Mutating an antibody Fv against an Aquificae DUF2283 protein

The target is a DUF2283 domain-containing protein from Aquificae, possibly one domain of it: MKVQYFPDTDTLYIELINATSVESEEIMEDIVVDYDTRGRIVGIEIEHFTERFRDKPVDIPIKLTSA

The starting Fv, with its heavy chain (HC) and light chain (LC) each numbered sequentially: VH: QVQLQQSGAELVRPGTSVKMSCKAAGYTFLAEVAGWIKQRPGHGLEWIGDIFPLIGISNYNEKFKVKATLTADTSSVTAYMQLSSLTSEDSAIYYCTRTYLYTFLYWGQGTLVTVSA VL: DIVMTQSPSSLAMSVGQKVTLSCKSSQSVYSSKRNKNYLAWYQQKPGQSPKMLVYFASIRASGVPDRFIGSGSGTDFTLTISSVQAEDLADYFCQQSLNGRSTFGAGTKLELK

Predicted structure:
């Protein structure tokens, strides 16, 4: 799992699986999920990241369950 | 298919809090967003908020931002909503949902909350 | 908030008749980013939870009979029931969900004569 921040687009990216993304979907305002050909979540994009979390460090608790 | 089972009806006093649950049975996708809807005669359907359990992020209707608190437990596939500082206006049926593409695809049976002095 | 206005508020029809329900939004519910109208229709029978009939204005949900036809774009939407059946007695709600901030119409009550 890798976390990367892109300052020029104010986007935080969370890579869950190192696989090719073939489809993306906005599931909530500013939250985009990337999927592979098998329908697995490979990444999560948090857009407008600093606007959403402008006052505090962000703790993102991720609990992964086996498929 | 997903079946959503909500906790039972609540009869509570004004000024108290109530916490209800919504558990998914069957297969669910990790990207499902859990939503909550209020239904009261004469006031129609009102969206309260959503939670994305995987990363714990919630969005609220501003009308409910102080009233409602959404949490989730991904290991038990359960979403929770707590309503605080209850008044008679909080008497309603509360539905949980699982959303897909911003639509409410799966609905629980509803939890009736009655706030009575 | 985007206000959703449904008409009529109630309607009485005979089995086999065509029914057209209107839903109008105070602002466009079209997303150019997704090229979709974020408009859904729900059926709620007495004593039951709502059930999704149509999403993205015109796509029927799985298991929904072909007689339910959603159409429209922007701010003006309709749900047509091409031949009403006895089991269609229900309240019908439209919902916009542009940017994930849902609002609902007040509903249309469909009664059978």
């Amino acid at each position: 799992m890798k976390v990367q921040y892109f300052p020029d687009t104010d986007t935080l990216y969370i890579e869950l699986i190192n696989a090719t993304s073939v489809e993306s979907e906005e599931i909530m305002e500013d939250i985009v999920v990337d999927y592979d050909t098998r329908g697995r979540i490979v990444g999560i994009e948090i857009e407008h990241f600093t606007e959403r979390f402008r006052d505090k460090p962000v703790d993102i608790p991720i609990k992964l369950t086996s498929a | 298919q997903v079946q959503l089972q909500q906790s039972g009806a609540e009869l509570v006093r004004p000024g108290t809090s109530v916490k209800m649950s919504c558990k998914a049975a069957g297969y669910t996708f990790l990207a499902e967003v859990a939503g909550w809807i209020k239904q009261r005669p004469g006031h129609g359907l009102e969206w309260i908020g959503d939670i994305f359990p995987l990363i714990g992020i919630s969005n609220y209707n501003e009308k409910f931002k102080v009233k409602a608190t959404l949490t989730a437990d991904t290991s038990s596939v359960t979403a929770y909503m707590q309503l605080s500082s209850l008044t008679s206006e909080d008497s309603a049926i509360y539905y949980c949902t699982r959303t897909y593409l911003y639509t409410f695809l799966y609905w629980g049976q509803g939890t009736l909350v009655t706030v009575s002095a | 908030d985007i206000v959703m206005t449904q008409s009529p508020s109630s309607l009485a029809m005979s089995v086999g008749q065509k029914v057209t329900l209107s839903c109008k939004s105070s602002q466009s519910v079209y997303s150019s980013k997704r090229n979709k109208n974020y408009l859904a229709w729900y059926q709620q029978k007495p004593g039951q939870s709502p059930k999704m009939l149509v999403y993205f204005a015109s796509i029927r949900a799985s298991g929904v009979p072909d007689r339910f036809i959603g159409s429209g774009s922007g701010t003006d939407f309709t749900l047509t029931i091409s031949s009403v059946q006895a089991e269609d007695l229900a309240d019908y709600f439209c919902q916009q969900s542009l940017n994930g901030r849902s609002t609902f119409g007040a509903g249309t009550k469909l009664e059978l004569k």

All structures and outcomes here are computed predictions, and none has been tested experimentally.

HC V33F yields a binder predicted to grip the target less firmly than the starting sequence. HC Val33, in CDR-H1, packs against target Ile27 and Met28. Phenylalanine is also hydrophobic, but its ring may be too large for the space. The mutant has no reliable modelled pose, so crowding is only an inference. The starting sequence remains the parent.

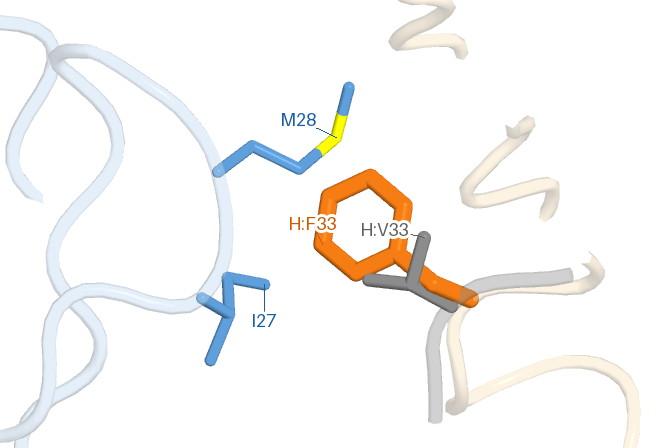
HC V33F laid onto the parent's pose beside target Ile27 and Met28, with the old side chain gray, the new one orange and target residues blue. Each close-up shows one of several predicted models, with close polar atoms joined by dashes; the description keeps to bonds found in a majority of the models.

After LC R34T + R101L, the predicted affinity is lower, and the pair is dropped. LC Arg34 in CDR-L1 only grazes target Ser24, Glu25 and Glu26, while LC Arg101 in CDR-L3 forms a salt bridge with target Glu29. The mutant cannot be placed with confidence. Removing two positive charges beside an acidic stretch plausibly hurts, though their shares cannot be separated.

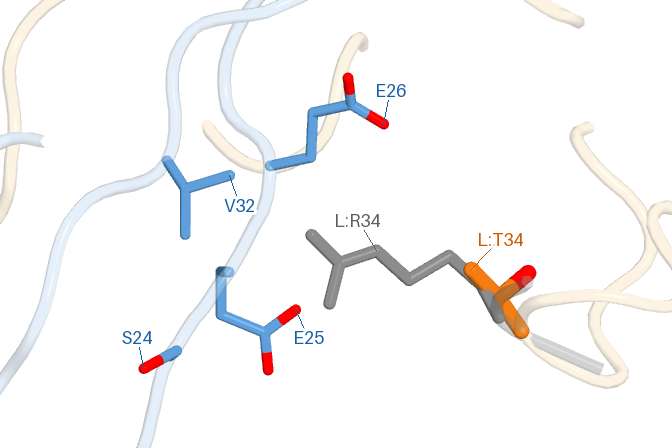
LC R34T with target Ser24, Glu25, Glu26 and Val32.

The next change is HC I51F + LC R34S, and the predicted outcome for binding is a decline. HC Ile51 in CDR-H2 has only a glancing contact with target Met28. A ring there might disturb the loop, while serine at LC 34 gives up a charge near the target's glutamates. No dependable pose distinguishes these explanations, and neither mutation is kept.

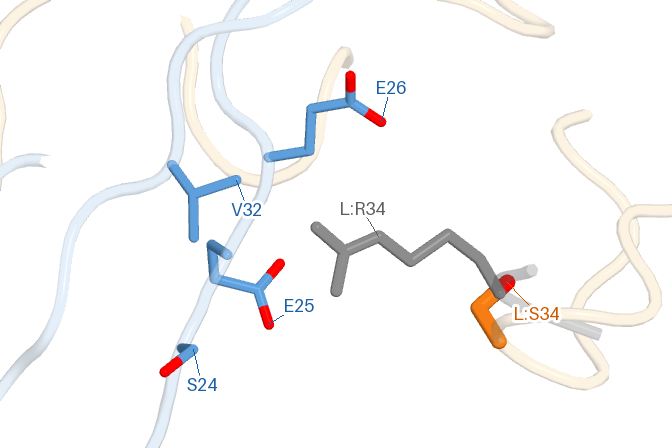
LC R34S with target Ser24, Glu25, Glu26 and Val32.

HC I55V + LC R101N yields a binder expected to hold the target far less firmly than the parent sequence, which stays in place. HC Ile55 in CDR-H2 rests on target Ile44, Ile60 and Ile62. Valine offers this hydrophobic cluster one carbon fewer, and asparagine at LC 101 cannot form a salt bridge with target Glu29. Either loss could matter, and the mutant's pose is uncertain.

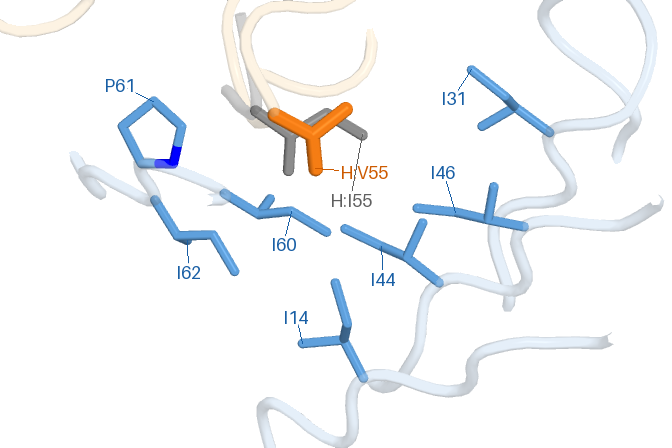
HC I55V among target residues including Ile44, Ile60 and Ile62.

With LC N99T, the computed affinity is about the same. Both small polar side chains just brush target Glu29 from CDR-L3, suggesting that this position contributes little. Elsewhere, HC Asn59 gains a hydrogen bond to the backbone of target Glu29, but it brings no clear benefit, and the mutation is not adopted.

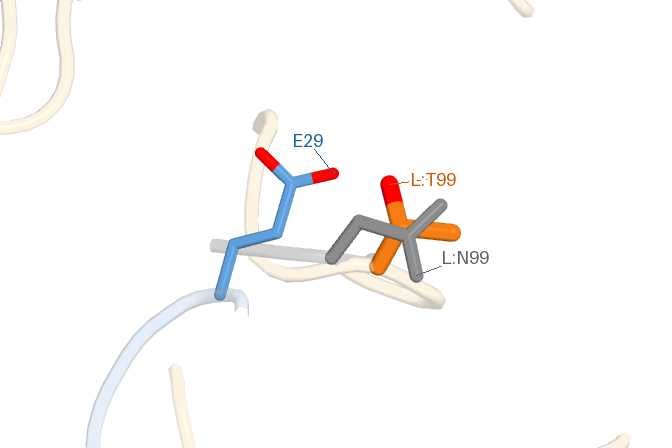
LC N99T beside target Glu29.

Changing the binder by HC L30F + Y102G brings a predicted decline in binding. HC Leu30 in CDR-H1 scarcely reaches target Ile41, whereas HC Tyr102 in CDR-H3 lies against target Glu26, Ile27 and Met28 and hydrogen-bonds to the Met28 backbone. Glycine removes that side chain and loosens the loop, making it the likelier cause. However, the mutations are not separated and no trustworthy pose emerges. Both are discarded.

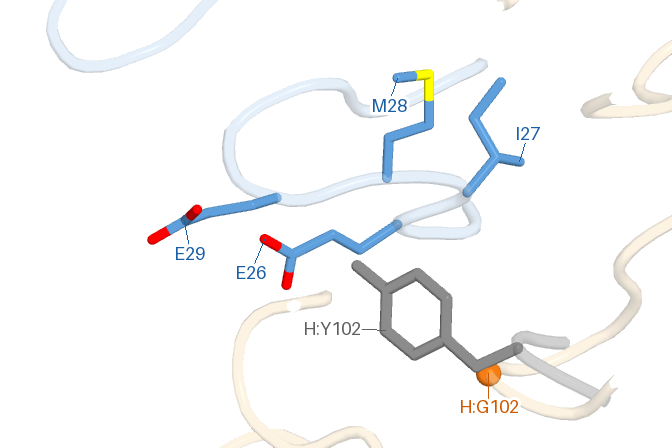
HC Y102G with target Glu26, Ile27, Met28 and Glu29.

HC Y100F + LC R101M gives a binder modelled to grip less firmly than the parent sequence, so it is set aside. HC Tyr100 in CDR-H3, which hardly meets target Glu25, loses only its hydroxyl. Methionine at LC 101 keeps much of arginine's length but none of its charge. The mutant's placement is unresolved, but the result fits a need for the salt bridge to target Glu29.

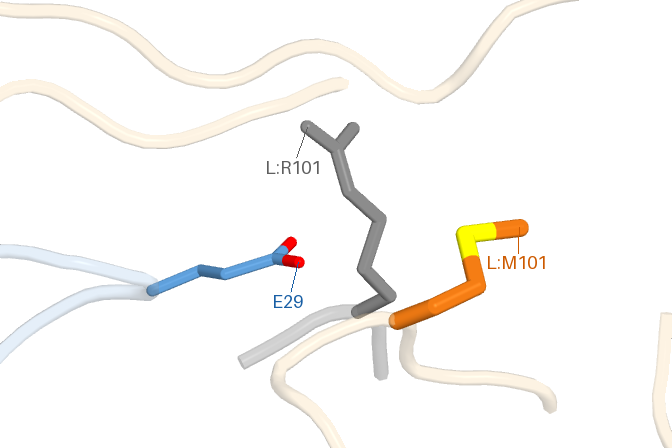
LC R101M beside target Glu29.

After HC Y100H, the predicted affinity is essentially unchanged. Histidine, like tyrosine, makes only a marginal contact with target Glu25, so either polar ring seems acceptable at this edge of the interface. The parent keeps its tyrosine.

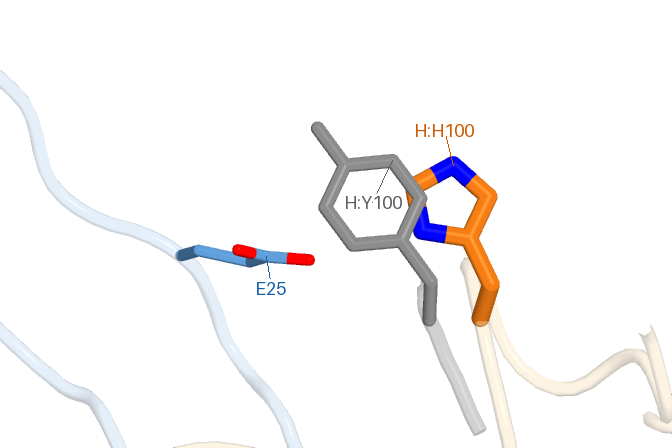
HC Y100H beside target Glu25.

The binder next receives HC L101K, and the predicted outcome is an improvement. HC Leu101 in CDR-H3 packs against target Glu25, while the lysine touches it only lightly, so direct contacts do not explain the gain. A reasonable inference is that a positive charge suits the neighborhood of target Glu23, Glu25 and Glu26, since electrostatic attraction reaches beyond touching distance. This mutant becomes the parent sequence.

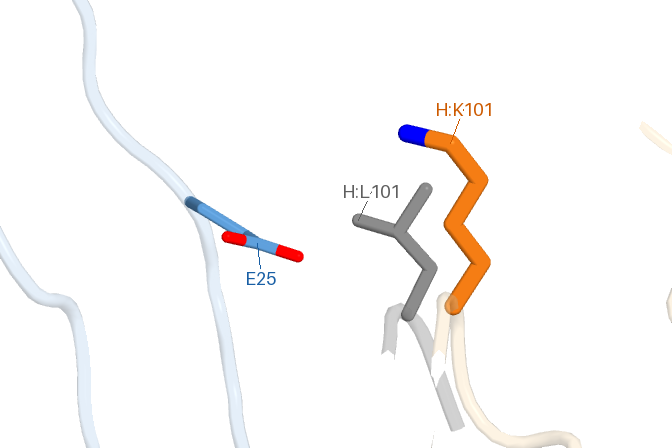
HC L101K beside target Glu25.

HC S58D yields a binder predicted to hold on less firmly than the new parent. Serine and aspartate at this CDR-H2 position both skim target Met28 and Arg52, so the contacts offer no explanation. The aspartate forms no salt bridge with the arginine, and its charge may be unwelcome on an acidic target. Serine stays.

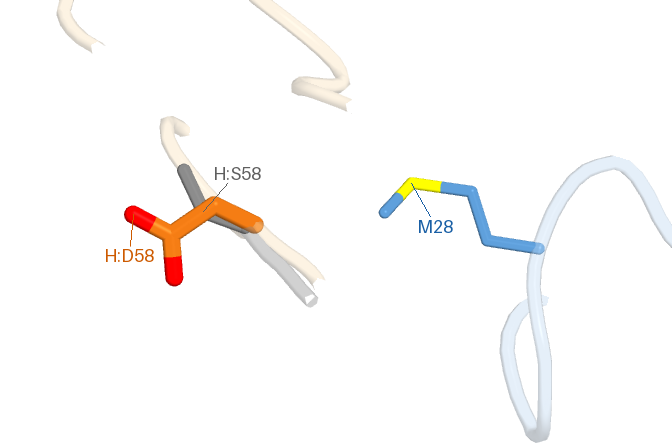
HC S58D beside target Met28.

Following HC L54K, the expected affinity is far lower, and the mutation is rejected. HC Leu54 in CDR-H2 packs on target Ile44, and with lysine the model finds no convincing pose. The same substitution is favorable at HC 101, but there the partner is a glutamate. Here it probably forces a charge that needs water against a hydrophobic surface.

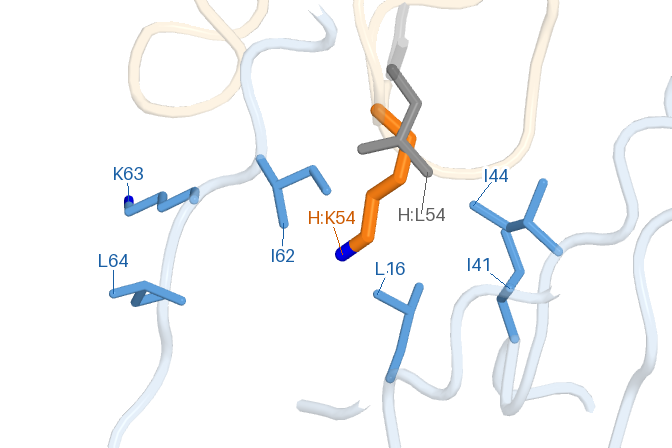
HC L54K among target residues including Leu16, Ile41, Ile44 and Ile62.

The change HC Y102M + LC S31K produces a predicted improvement in binding. In the current parent, HC Tyr102 hydrogen-bonds to target Glu26 and packs on Met28. The flexible methionine gives up that bond but lies along target Glu26, Ile27 and Met28. In CDR-L1, LC Ser31 has no persistent contact, whereas lysine reaches target Glu26 to make a salt bridge.

Nearby, LC Tyr38 gains a hydrogen bond to target Glu26, HC Asp50 packs on target Met28 and LC Arg101 on target Glu29, while HC Ile57 loses its packing on target Ile31. Both the methionine's fit and the new charge pair could help, and neither can be credited alone. The two are carried forward in the parent sequence.

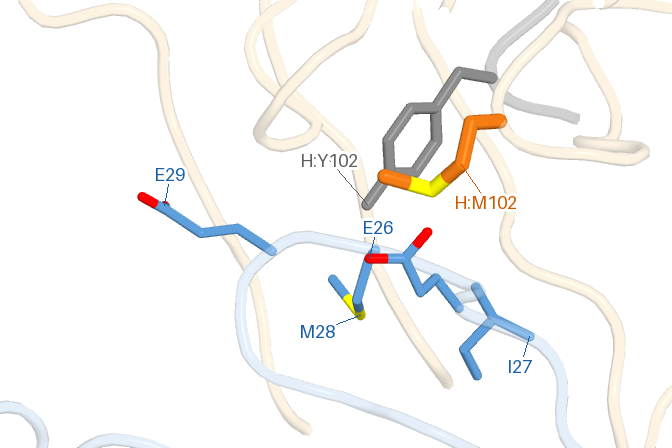
HC Y102M with target Glu26, Ile27, Met28 and Glu29.

HC I55R + LC R34F yields a binder computed to grip far less firmly than this parent, and it goes no further. HC Ile55 sits against target Ile44, Ile46 and Ile60, and LC Arg34 now packs on target Glu26 and forms a salt bridge with it. The mutant has no credible pose. Both mutations look mismatched, since one puts a charge among isoleucines and the other puts a nonpolar ring beside a carboxylate.

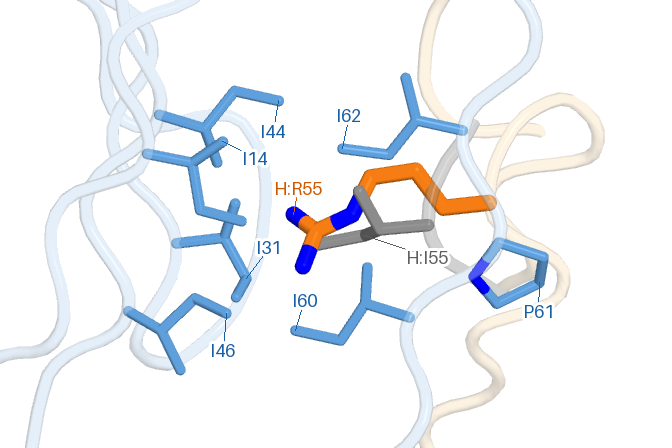
HC I55R laid onto the parent's pose among target residues including Ile44, Ile46 and Ile60.

After HC V33G, the predicted affinity is much lower, and the complex cannot be modelled reliably. Glycine leaves no side chain to pack on target Ile27 and Met28. Since phenylalanine also fares worse here, the position appears to need a hydrophobic group of about valine's size, and valine is retained.

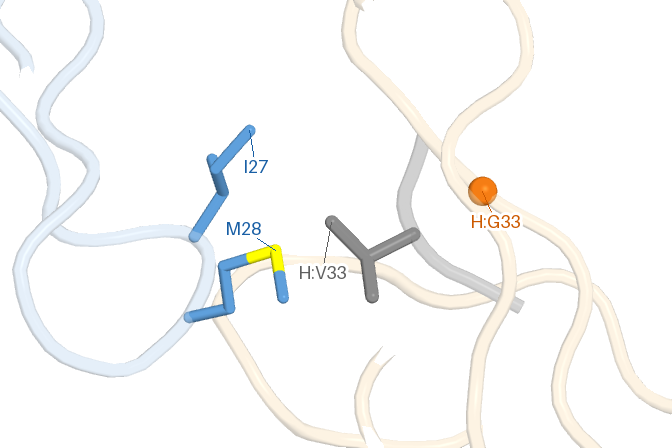
HC V33G beside target Ile27 and Met28.

With the change HC F52M + M102V, the modelled outcome is a decline. HC Phe52 in CDR-H2 spans target Ile27, Met28, Ile31, Val33 and Ile44, but methionine keeps only Ile27 and Ile44. Valine at HC 102 still meets target Glu26 and Ile27 but falls short of Met28. LC Arg34 and Tyr38 also lose their hold on target Glu26.

In exchange, LC Lys36 forms a salt bridge and LC Tyr38 a hydrogen bond with target Glu25, and HC Ile57 packs on target Ile46. These gains apparently cannot offset the losses, notably around target Met28, which both mutations uncover. The parent is unchanged.

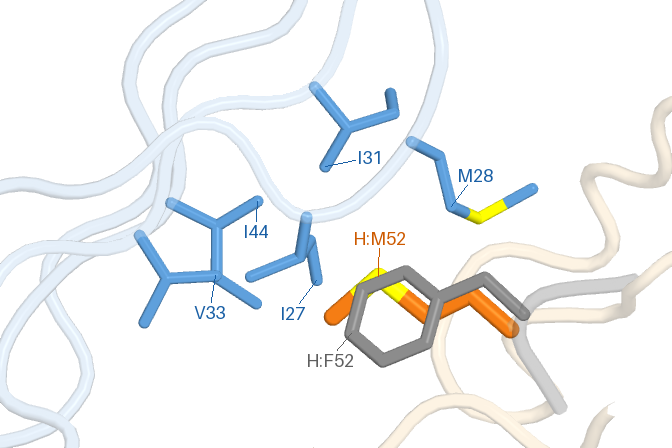
HC F52M with target Ile27, Met28, Ile31, Val33 and Ile44.

HC K101R + LC R101K gives a binder predicted to grip less firmly than the parent sequence. In the parent, HC Lys101 forms a salt bridge with target Glu23. Arginine keeps it and adds a backbone hydrogen bond with target Glu25, while lysine at LC 101 preserves the packing and salt bridge with target Glu29. The visible loss is elsewhere, as LC Arg34 lets go of target Glu26. Conserving charge may still shift the loops unfavorably, and the swap is not kept.

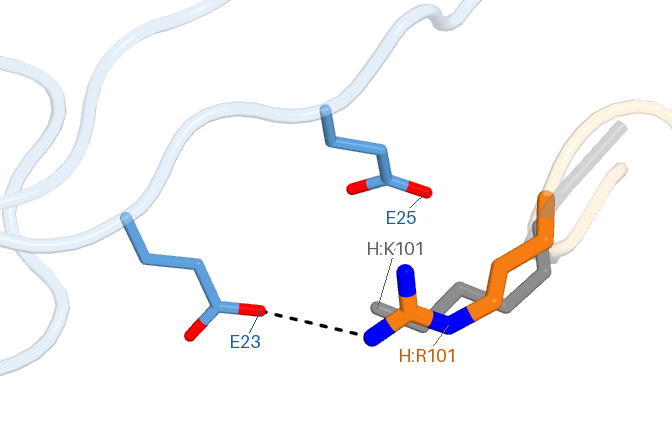
HC K101R with target Glu23 and Glu25.

After HC N59F, the computed affinity is far lower. HC Asn59 in CDR-H2 packs on target Met28 and hydrogen-bonds to target Arg52, whereas phenylalanine cannot make that bond and only grazes both residues. HC Ile57 regains target Ile31, but packing is lost between HC Asp50 and target Met28, LC Arg34 and target Glu26, and LC Arg101 and target Glu29. The bulky ring seems to unseat its neighbors, so asparagine stays.

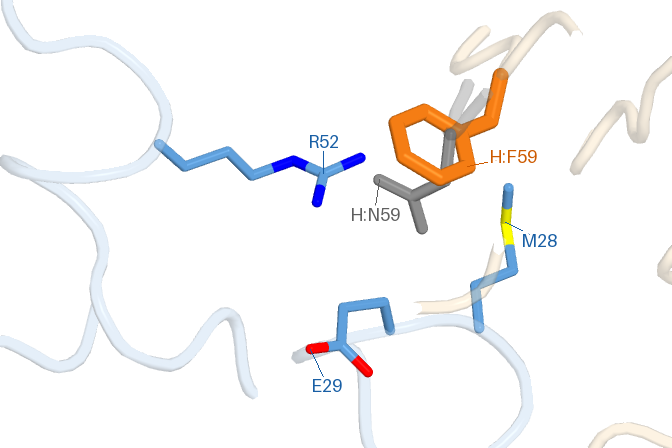
HC N59F with target Met28, Glu29 and Arg52.

The binder is changed by HC T28D + L30A, and the predicted outcome is an improvement. Neither threonine nor aspartate at HC 28 makes a lasting contact, and alanine at HC 30 gives up leucine's faint touch on target Ile41. The effect of these CDR-H1 mutations therefore looks indirect. HC Ile57 gains packing on target Ile31 and Ile46, and HC Ser58 a backbone hydrogen bond with target Arg52. Meanwhile HC Ala31 leaves target Ile41, and LC Arg34 loses its packing and salt bridge with target Glu26. The binder may settle more closely onto CDR-H2, though which mutation is responsible is unknown. Both are kept.

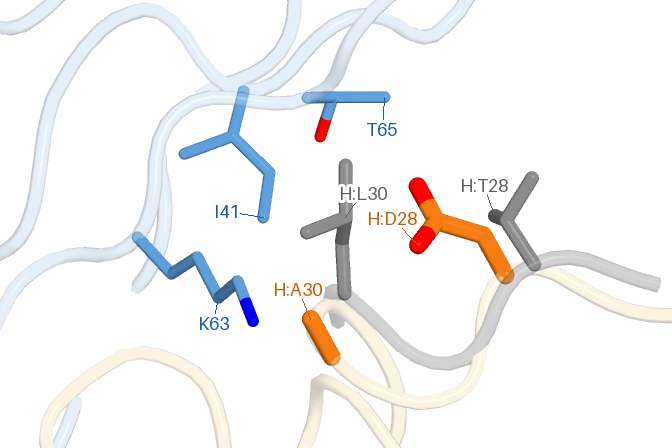
HC T28D + L30A with target Ile41, Lys63 and Thr65.

The best design overall carries HC T28D + L30A + L101K + Y102M and LC S31K. It is predicted to bind far better than the starting Fv, with moderate confidence in its modelled interface.

Its sequence is: VH: QVQLQQSGAELVRPGTSVKMSCKAAGYDFAAEVAGWIKQRPGHGLEWIGDIFPLIGISNYNEKFKVKATLTADTSSVTAYMQLSSLTSEDSAIYYCTRTYKMTFLYWGQGTLVTVSA VL: DIVMTQSPSSLAMSVGQKVTLSCKSSQSVYKSKRNKNYLAWYQQKPGQSPKMLVYFASIRASGVPDRFIGSGSGTDFTLTISSVQAEDLADYFCQQSLNGRSTFGAGTKLELK

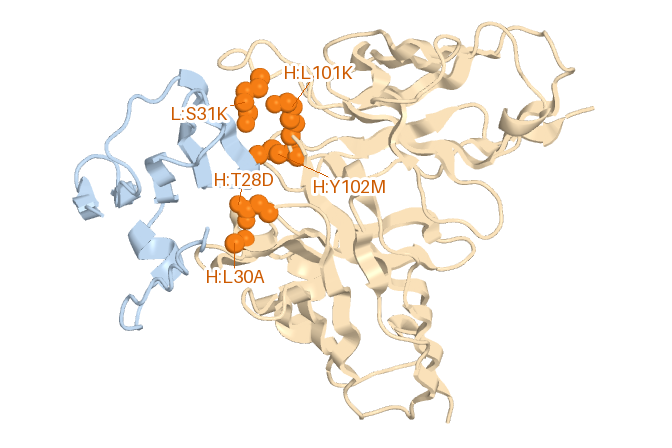
The final complex, with the target pale blue, the binder pale orange and side chains that differ from the start as orange spheres.

Against this target, the predictions favor a closely fitted hydrophobic center. Target Ile27 and Met28 are covered by a small branched side chain at HC 33, an aromatic ring at HC 52 and a long, flexible one at HC 102. HC Leu54, Ile55 and Ile57 extend this nonpolar surface across target Ile31, Ile44, Ile46, Ile60 and Ile62. Beside it, HC 59 is best served by a compact polar group such as asparagine, which hydrogen-bonds to target Arg52 and the Glu29 backbone.

Along the acidic edge, the predictions favor positive charges: in the final model HC Lys101 pairs with target Glu25, LC Lys31 with target Glu26 and LC Arg101 with target Glu29. The arginines at LC 34 and LC 101 seem worth keeping, although each is only ever replaced alongside another mutation. HC 100 and LC 99 tolerate the polar substitutions tried. The predictions argue against charges on the isoleucine patch, glycine or extra bulk at HC 33, aspartate at HC 58, a large nonpolar ring at HC 59, and shorter side chains that leave target Met28 uncovered.